# Side-chain changes in a minibinder against an SMI1 / KNR4 family protein

The surface covered by this binder centers on a helix of the target that exposes methionine, leucine and phenylalanine side chains. Around it lie aspartate-bearing loops, a neighboring helical region and a patch of strand. The target is an SMI1 / KNR4 family protein from Gammaproteobacteria, possibly a single domain of it, and the binder is a 72-residue minibinder.

Target sequence: MSLSVDELAEQIAWKPLDEESGETPELFCSTEEQVLALEAFLNTKLPQDYRWFLRSVGMRLIEDRRIEVRVNGISLEFLDWFRDAVDVLTFTMMASDVDDDGDARIPPNLVVMESSISRDLLLLDVSERNYGKIWYMNGFQGEKDWSGHDYEGLVFLANSFTELLGKIVRCGDEIELDAYDSE

Starting binder: DSEIVRKINLMKAIVKQMKKEGISLGEYESDWEATYALIDMYKFGMYDELEEVLEKLDNGEMTLEEFLELIN

Predicted starting complex, target first:
């Protein structure tokens, strides 16, 4: 029997909120209005486990641990934060923008859950085919034409947000990922 | 469009216009970083003056050119 997203989130040591500076869960949790705006932009509903996380846990850093993604044996930038719905909407809107050549940073129907300083992307798939899957994309990959739907350059991480949290709970300091080289 | 989406699009437009007019993006290396920085300031209310100005831009009481002169 697998654990629920809320049970897994309870096992992760999130960085404590600084009460002296006025940080509270309300400051970092997404509102229903914000989540609805994100879903409206996507023209679909978010998976319920991730939606719950946005509303109930919010924008968070894991205390003293980082998520390390390795592709072809090379350590890439760590993903440090889970963002709130406003950040997610912002990143997603920018990454899905089509440039003058018709190219975009991400395939259609992906949601940017986090963007690192080097612009590595943690992506939630809301397409009908891959609904709920979690992908990683290297920050060195530029815009491209995604009309082929082959997801070149994306690295599969998990079948759901709940599964991703399960990997974080089990794997300690890092998640090591099989890279798919599309040559 | 939700109000949030309109504000995000406004910030993107501000950055695009700054680039077109040759105004420095400061320490930001890309449109991405500059847009996010403006959203971050809006989201946390870090500039009361910025929030008022952004509302004027959103409702048409101030032009983008007038805004760029204020932050210069």
């Amino acid at each position: 029997m697998s654990l629920s997203v809320d049970e897994l989130a309870e096992q992760i040591a999130w960085k404590p909120l600084d009460e002296e500076s006025g940080e509270t869960p309300e400051l970092f949790c997404s509102t229903e209005e914000q989540v609805l705006a994100l879903e409206a932009f996507l023209n679909t509903k978010l998976p319920q486990d991730y939606r719950w996380f946005l509303r109930s846990v919010g924008m968070r850093l894991i205390e003293d641990r980082r998520i390390e993604v390795r592709v072809n044996g090379i350590s890439l930038e760590f993903l440090d934060w889970f963002r709130d719905a406003v950040d997610v909407l912002t990143f997603t809107m920018m990454a899905s923008d089509v440039d003058d050549d018709g190219d975009a940073r991400i395939p259609p129907n992906l949601v940017v859950m986090e963007s690192s300083i080097s612009r590595d992307l943690l992506l939630l798939d809301v397409s009908e085919r891959n609904y709920g899957k979690i992908w990683y994309m290297n920050g060195f990959q530029g815009e491209k034409d995604w009309s082929g739907h082959d997801y070149e350059g994306l690295v599969f991480l998990a079948n759901s947000f709940t599964e991703l949290l399960g990997k974080i709970v089990r794997c300690g300091d890092e998640i090591e990922l099989d890279a798919y080289d599309s040559e | 469009d939700s109000e949030i989406v309109r504000k995000i699009n406004l910030m993107k437009a501000i950055v695009k216009q700054m680039k077109k007019e040759g105004i420095s993006l400061g320490e930001y290396e890309s449109d991405w970083e500059a847009t996010y920085a403006l959203i971050d300031m809006y989201k946390f209310g870090m500039y009361d003056e910025l929030e008022e100005v952004l509302e004027k831009l959103d409702n048409g009481e101030m032009t983008l050119e007038e805004f760029l002169e204020l932050i210069n």

Every structure and outcome here reflects a computational view of the interface, not a lab measurement.

At the start, binder helix 1 presented I4, V5, I8 and K12 to the target, while helix 2 presented W32, T35, Y36 and K43. Each variant was made from the best design so far, called the parent, and all changes are in the binder.

## 1. I8L + W32E

Predicted binding by the I8L + W32E variant trailed far behind that of the parent. I8 had rested against target L89, T90 and M93, and W32 against target F91, M94, A95, S115, R119 and L121. The variant could not be placed reliably. A carboxylate probably suits that largely nonpolar site poorly, though the reshaped side chain at position 8 may have contributed.

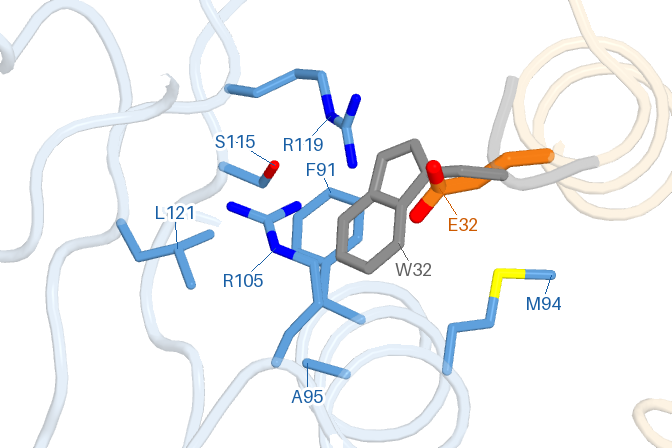
W32E near target F91, M94 and R119, with the old side chain gray, the new one orange and target residues blue. Throughout, dashed lines are the polar contacts of just the one model drawn; only those that persist from model to model count as bonds in the text.

## 2. W32Y + Y36R

In terms of modelled binding, W32Y + Y36R made the binder far inferior to the parent. Y36 had hydrogen-bonded to target R83 and lain against D87 and F91. With both aromatics changed, no dependable binding mode emerged. Tyrosine covers less surface than tryptophan, and arginine might repel target R83, but the two effects were not separated.

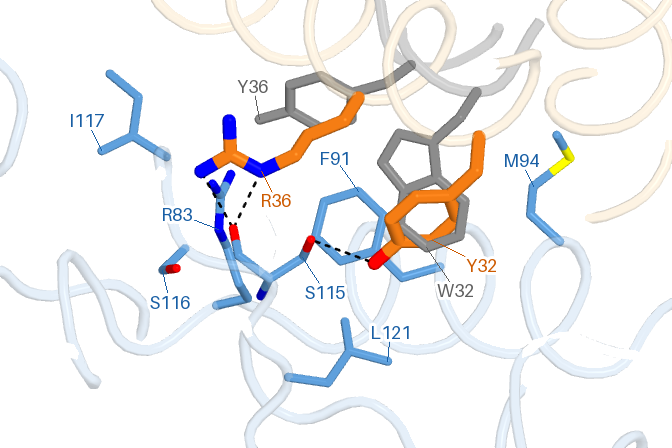
W32Y + Y36R with target R83, F91, M94 and L121.

## 3. I4T

The I4T variant was predicted to bind much less avidly than the parent. I4 had leaned on target Q34, and this change alone left the binder's placement uncertain. Threonine keeps the branched shape but is shorter and polar, which suggests that hydrocarbon bulk mattered here.

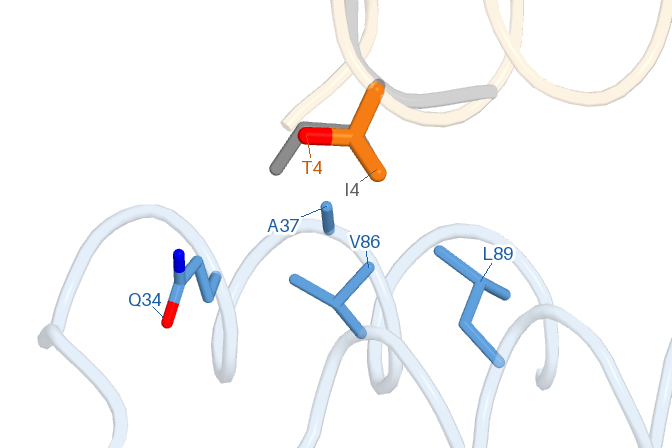
I4T laid onto the parent's pose, near target Q34, A37, V86 and L89.

## 4. I39V

Computed binding by the I39V variant surpassed that of the parent. Both isoleucine and valine only grazed target V86 and T90, so these contacts do not explain the gain. Perhaps the shorter side chain let its neighbors settle more comfortably. I39V was carried forward.

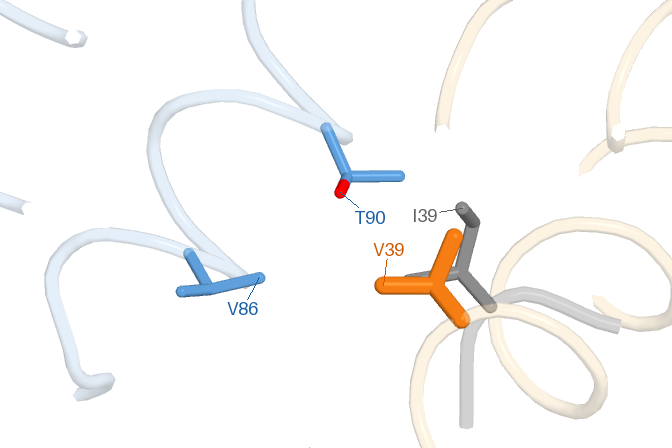
I39V beside target V86 and T90.

## 5. V5K

For binding the target, V5K was expected to leave the binder far inferior to the parent. V5 had nestled against target L89 and M93, whereas the lysine variant had no well-defined position. Bringing a charged amine onto these nonpolar side chains probably costs hydration with little in return.

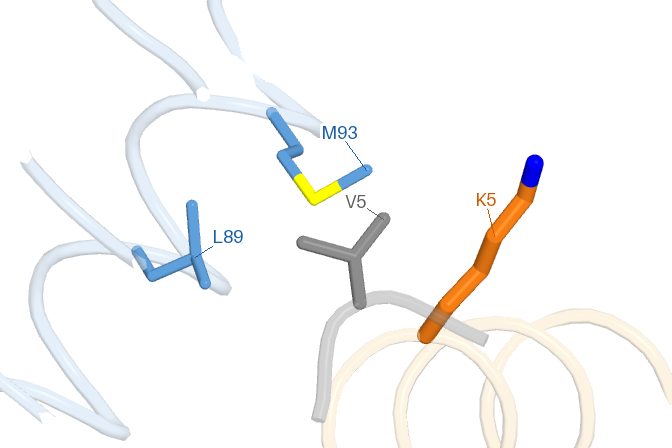
V5K facing target L89 and M93.

## 6. T35F

The T35F variant was expected to bind less avidly than the parent. T35 had touched target M94, and phenylalanine also reached T90 and F91. However, the binder shifted: its I4 left target A37, its V5 left target M93, and its Y36 lost a hydrogen bond that the parent made to target D87. The ring apparently gained local contact at the expense of the wider fit.

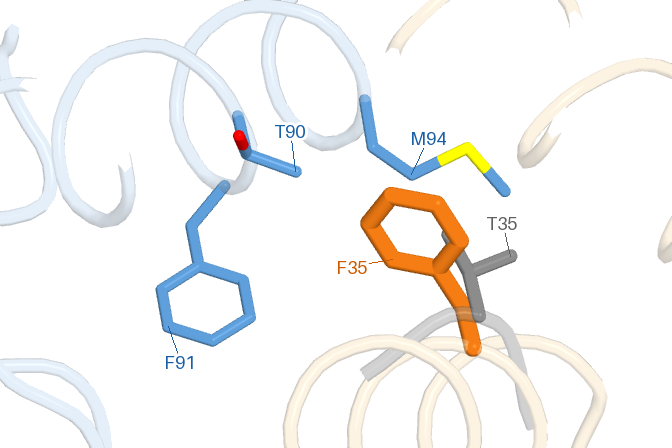
T35F near target T90, F91 and M94, with the old binder laid onto the new pose.

## 7. V39S

Modelled binding by the V39S variant fell short of the parent's. Serine brushed target V86 and T90, as valine had, and also D87, while binder Y36 lost its hydrogen bond to that aspartate. Since valine outranked both isoleucine and serine, the position seemed to prefer a compact nonpolar group.

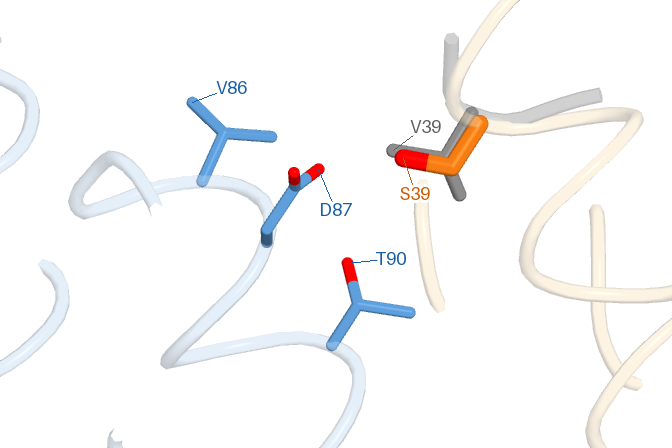
V39S with target V86, D87 and T90.

## 8. M11Y + K43R

In predicted binding, M11Y + K43R left the binder far below the parent. M11 had made no lasting target contact, while K43 had formed salt bridges with target D84 and D87 and lain along V86. The variant gave no trustworthy complex. Tyrosine might have disturbed the binder's own packing, or arginine might have fitted the acidic site differently; this pair alone could not tell the two apart.

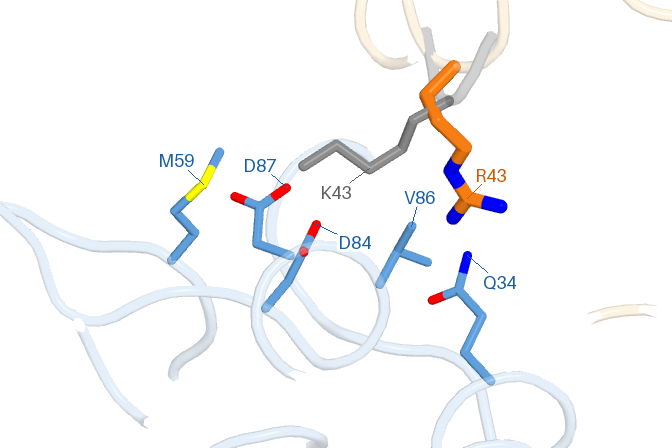
K43R laid onto the parent's pose, near target D84, V86 and D87.

## 9. V5E

The V5E variant was computed to bind far less avidly than the parent. Valine's contact with target L89 and M93 again gave way to an unresolved arrangement. With both charges faring badly, the likely problem was putting any charge on this greasy patch.

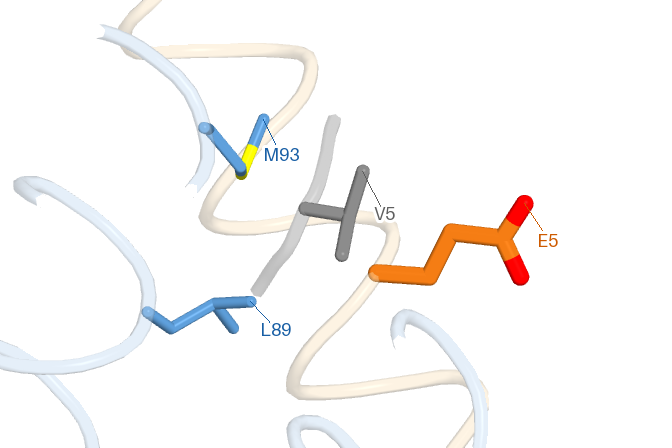
V5E laid onto the parent's pose, beside target L89 and M93.

## 10. K43R

Predicted binding by the K43R variant resembled that of the parent. Arginine kept the salt bridges to target D84 and D87 and the contact with V86, although binder I4 drew away from target A37 and binder F44 from target L27. This tolerance points to M11Y, alone or in combination, as the trouble in variant 8. The parent kept K43.

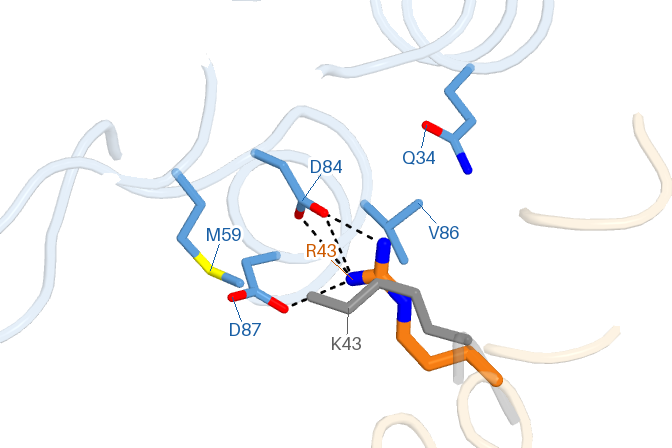
K43R among target D84, V86 and D87.

## 11. Y36F + V39L

As modelled, Y36F + V39L made binding much poorer than the parent's. Phenylalanine touched target R83 and F91 but, lacking a hydroxyl, gave up tyrosine's hydrogen bonds to R83 and D87. Leucine pressed more fully against target V86 and T90, while binder I4 and K43 lost their packing against target A37 and D84, respectively. Missing hydrogen bonds, extra bulk or both could be responsible.

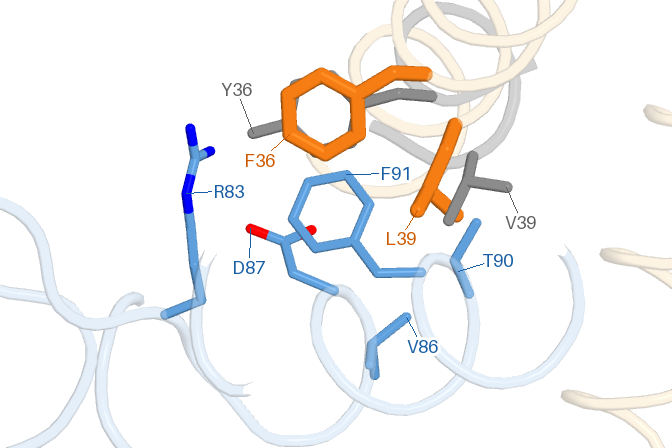
Y36F + V39L with target R83, V86, D87, T90 and F91.

## 12. I8Y

The I8Y variant was predicted to hold the target much less tightly than the parent did. I8 had fitted against target L89, T90 and M93, and no convincing placement was found with tyrosine. A long, rigid ring was probably too much for the space between the helices.

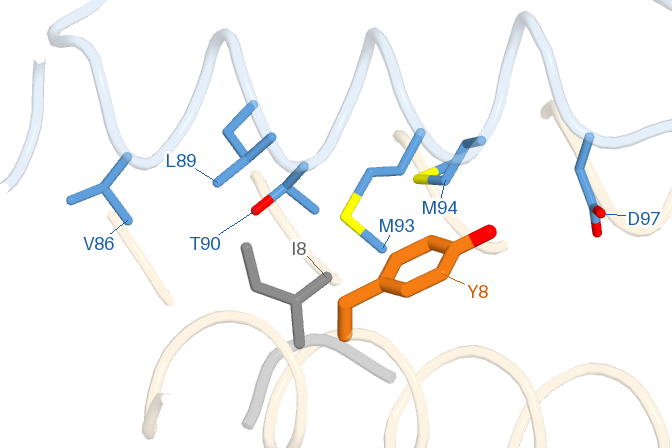
I8Y near target L89, T90 and M93.

## 13. E33D + D40Q

Expected binding by the E33D + D40Q variant exceeded that of the parent. E33 had lacked a stable partner, but the shorter aspartate formed a salt bridge with target R119, which also gained a hydrogen bond from binder S30. D40 had sat close to the like charge of target D87, and glutamine replaced that likely repulsion with a hydrogen bond. Neither change was tested alone, and both were carried forward.

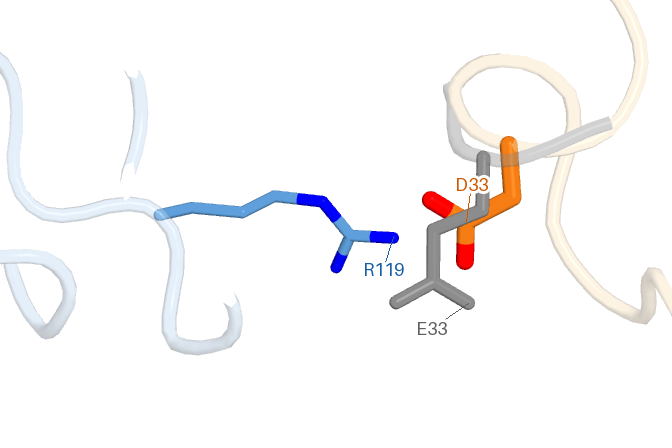
E33D beside target R119.

## 14. V5E + W32P

In terms of computed binding, V5E + W32P made the binder far inferior to the parent. V5 had contacted target F41, L89 and M93, and W32 had covered target F91, M94, A95 and R119. The variant's orientation was unresolved. V5E had already been damaging alone, so proline's share is unknown, although it removes the indole and tends to disrupt helices.

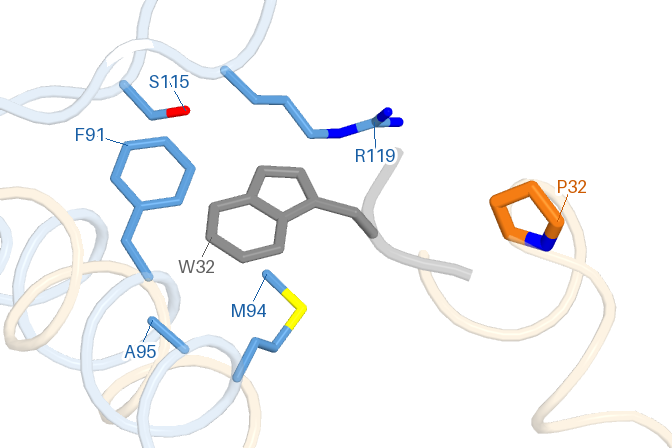
W32P laid onto the parent's pose, near target F91, M94, A95 and R119.

## 15. K12M

The K12M variant was predicted to bind more avidly than the parent. K12 had formed a salt bridge with target D97, whereas methionine lay against M93, M94 and D97. Binder K16 took over the salt bridge, so the design seemingly gained nonpolar contact without giving up the charge pairing. K12M was carried forward.

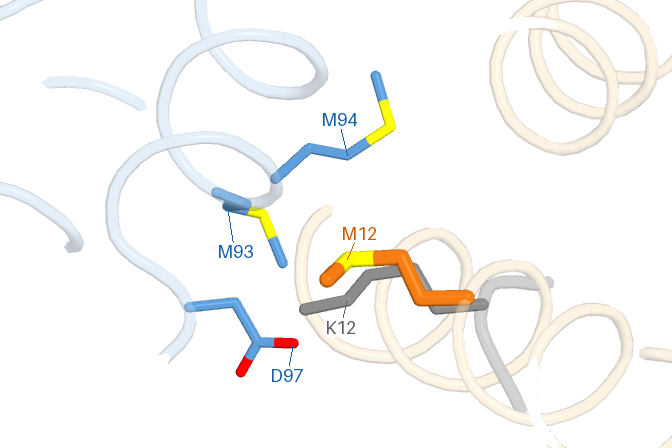
K12M with target M93, M94 and D97.

## 16. I4K + K16I

Modelled binding by the I4K + K16I variant lagged far behind the parent's. I4 had rested on target Q34 and A37, and K16 had paired with target D97. The new binder could not be positioned with any certainty. The changes put a charge at a packing position and removed one from a salt bridge, and either could have hurt.

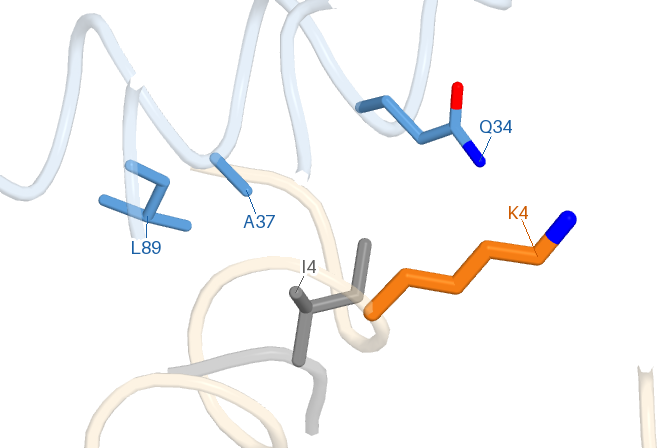
I4K laid onto the parent's pose, near target Q34, A37 and L89.

## 17. V5I + I8M

In predicted binding, V5I + I8M put the binder on par with the parent. Position 5 kept target F41 but traded L89 and M93 for A37 and A40. Position 8 kept target M93 but traded L89 and T90 for V86, and binder I4 gained target E33. The nonpolar face apparently rearranged without net benefit, and the changes were not kept.

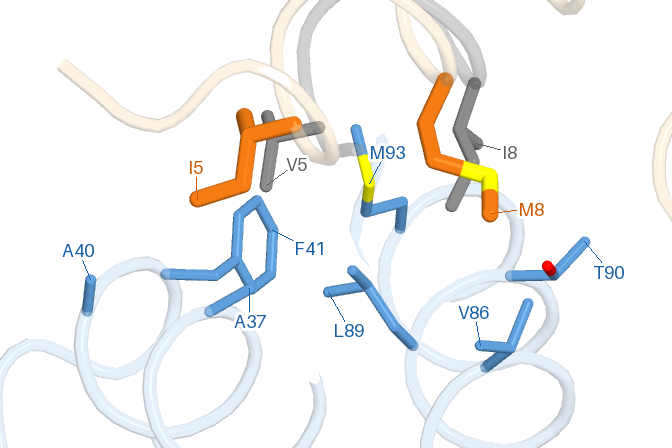
V5I + I8M with target A37, A40, F41, V86 and M93.

## What this target wants from a binder

The best design was variant 15, carrying K12M + E33D + I39V + D40Q relative to the start. Its predicted binding was far better than the starting binder's, and its interface was modelled with confidence.

Final binder: DSEIVRKINLMMAIVKQMKKEGISLGEYESDWDATYALVQMYKFGMYDELEEVLEKLDNGEMTLEEFLELIN

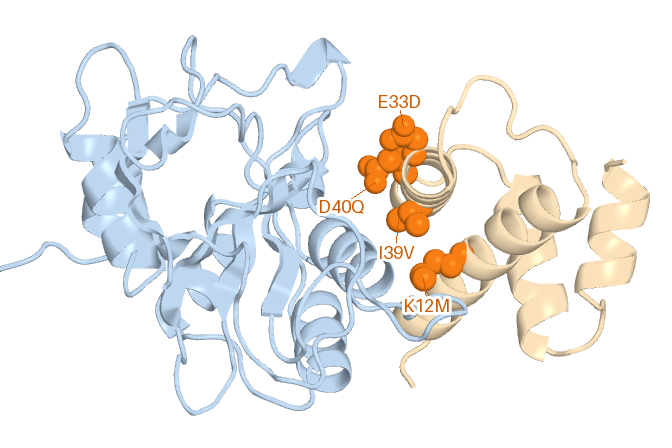
The final complex, with the target pale blue, the binder pale orange and side chains that differ from the start as orange spheres.

On binder helix 1, the predictions favor a nonpolar stripe of I4, V5, I8 and M12, running from target Q34 and A37 across L89, M93 and M94, followed by K16 to pair with target D97. Isoleucine at 5 and methionine at 8 were tolerated together.

On helix 2, they favor keeping W32 over the target patch around F91 and M94, and Y36 within hydrogen-bonding reach of target R83, although both were only replaced alongside other changes. Compact side chains suit positions 35 and 39. The favored polar residues complement the target's charges: aspartate at 33 for R119, neutral glutamine at 40 for D87, and lysine or arginine at 43 for D84 and D87.

The predictions argue against threonine at 4, either charge at 5, aromatic rings at 8 or 35, serine at 39 and probably tyrosine at 11. Added contact appears to be favored only when the rest of the interface can stay in place.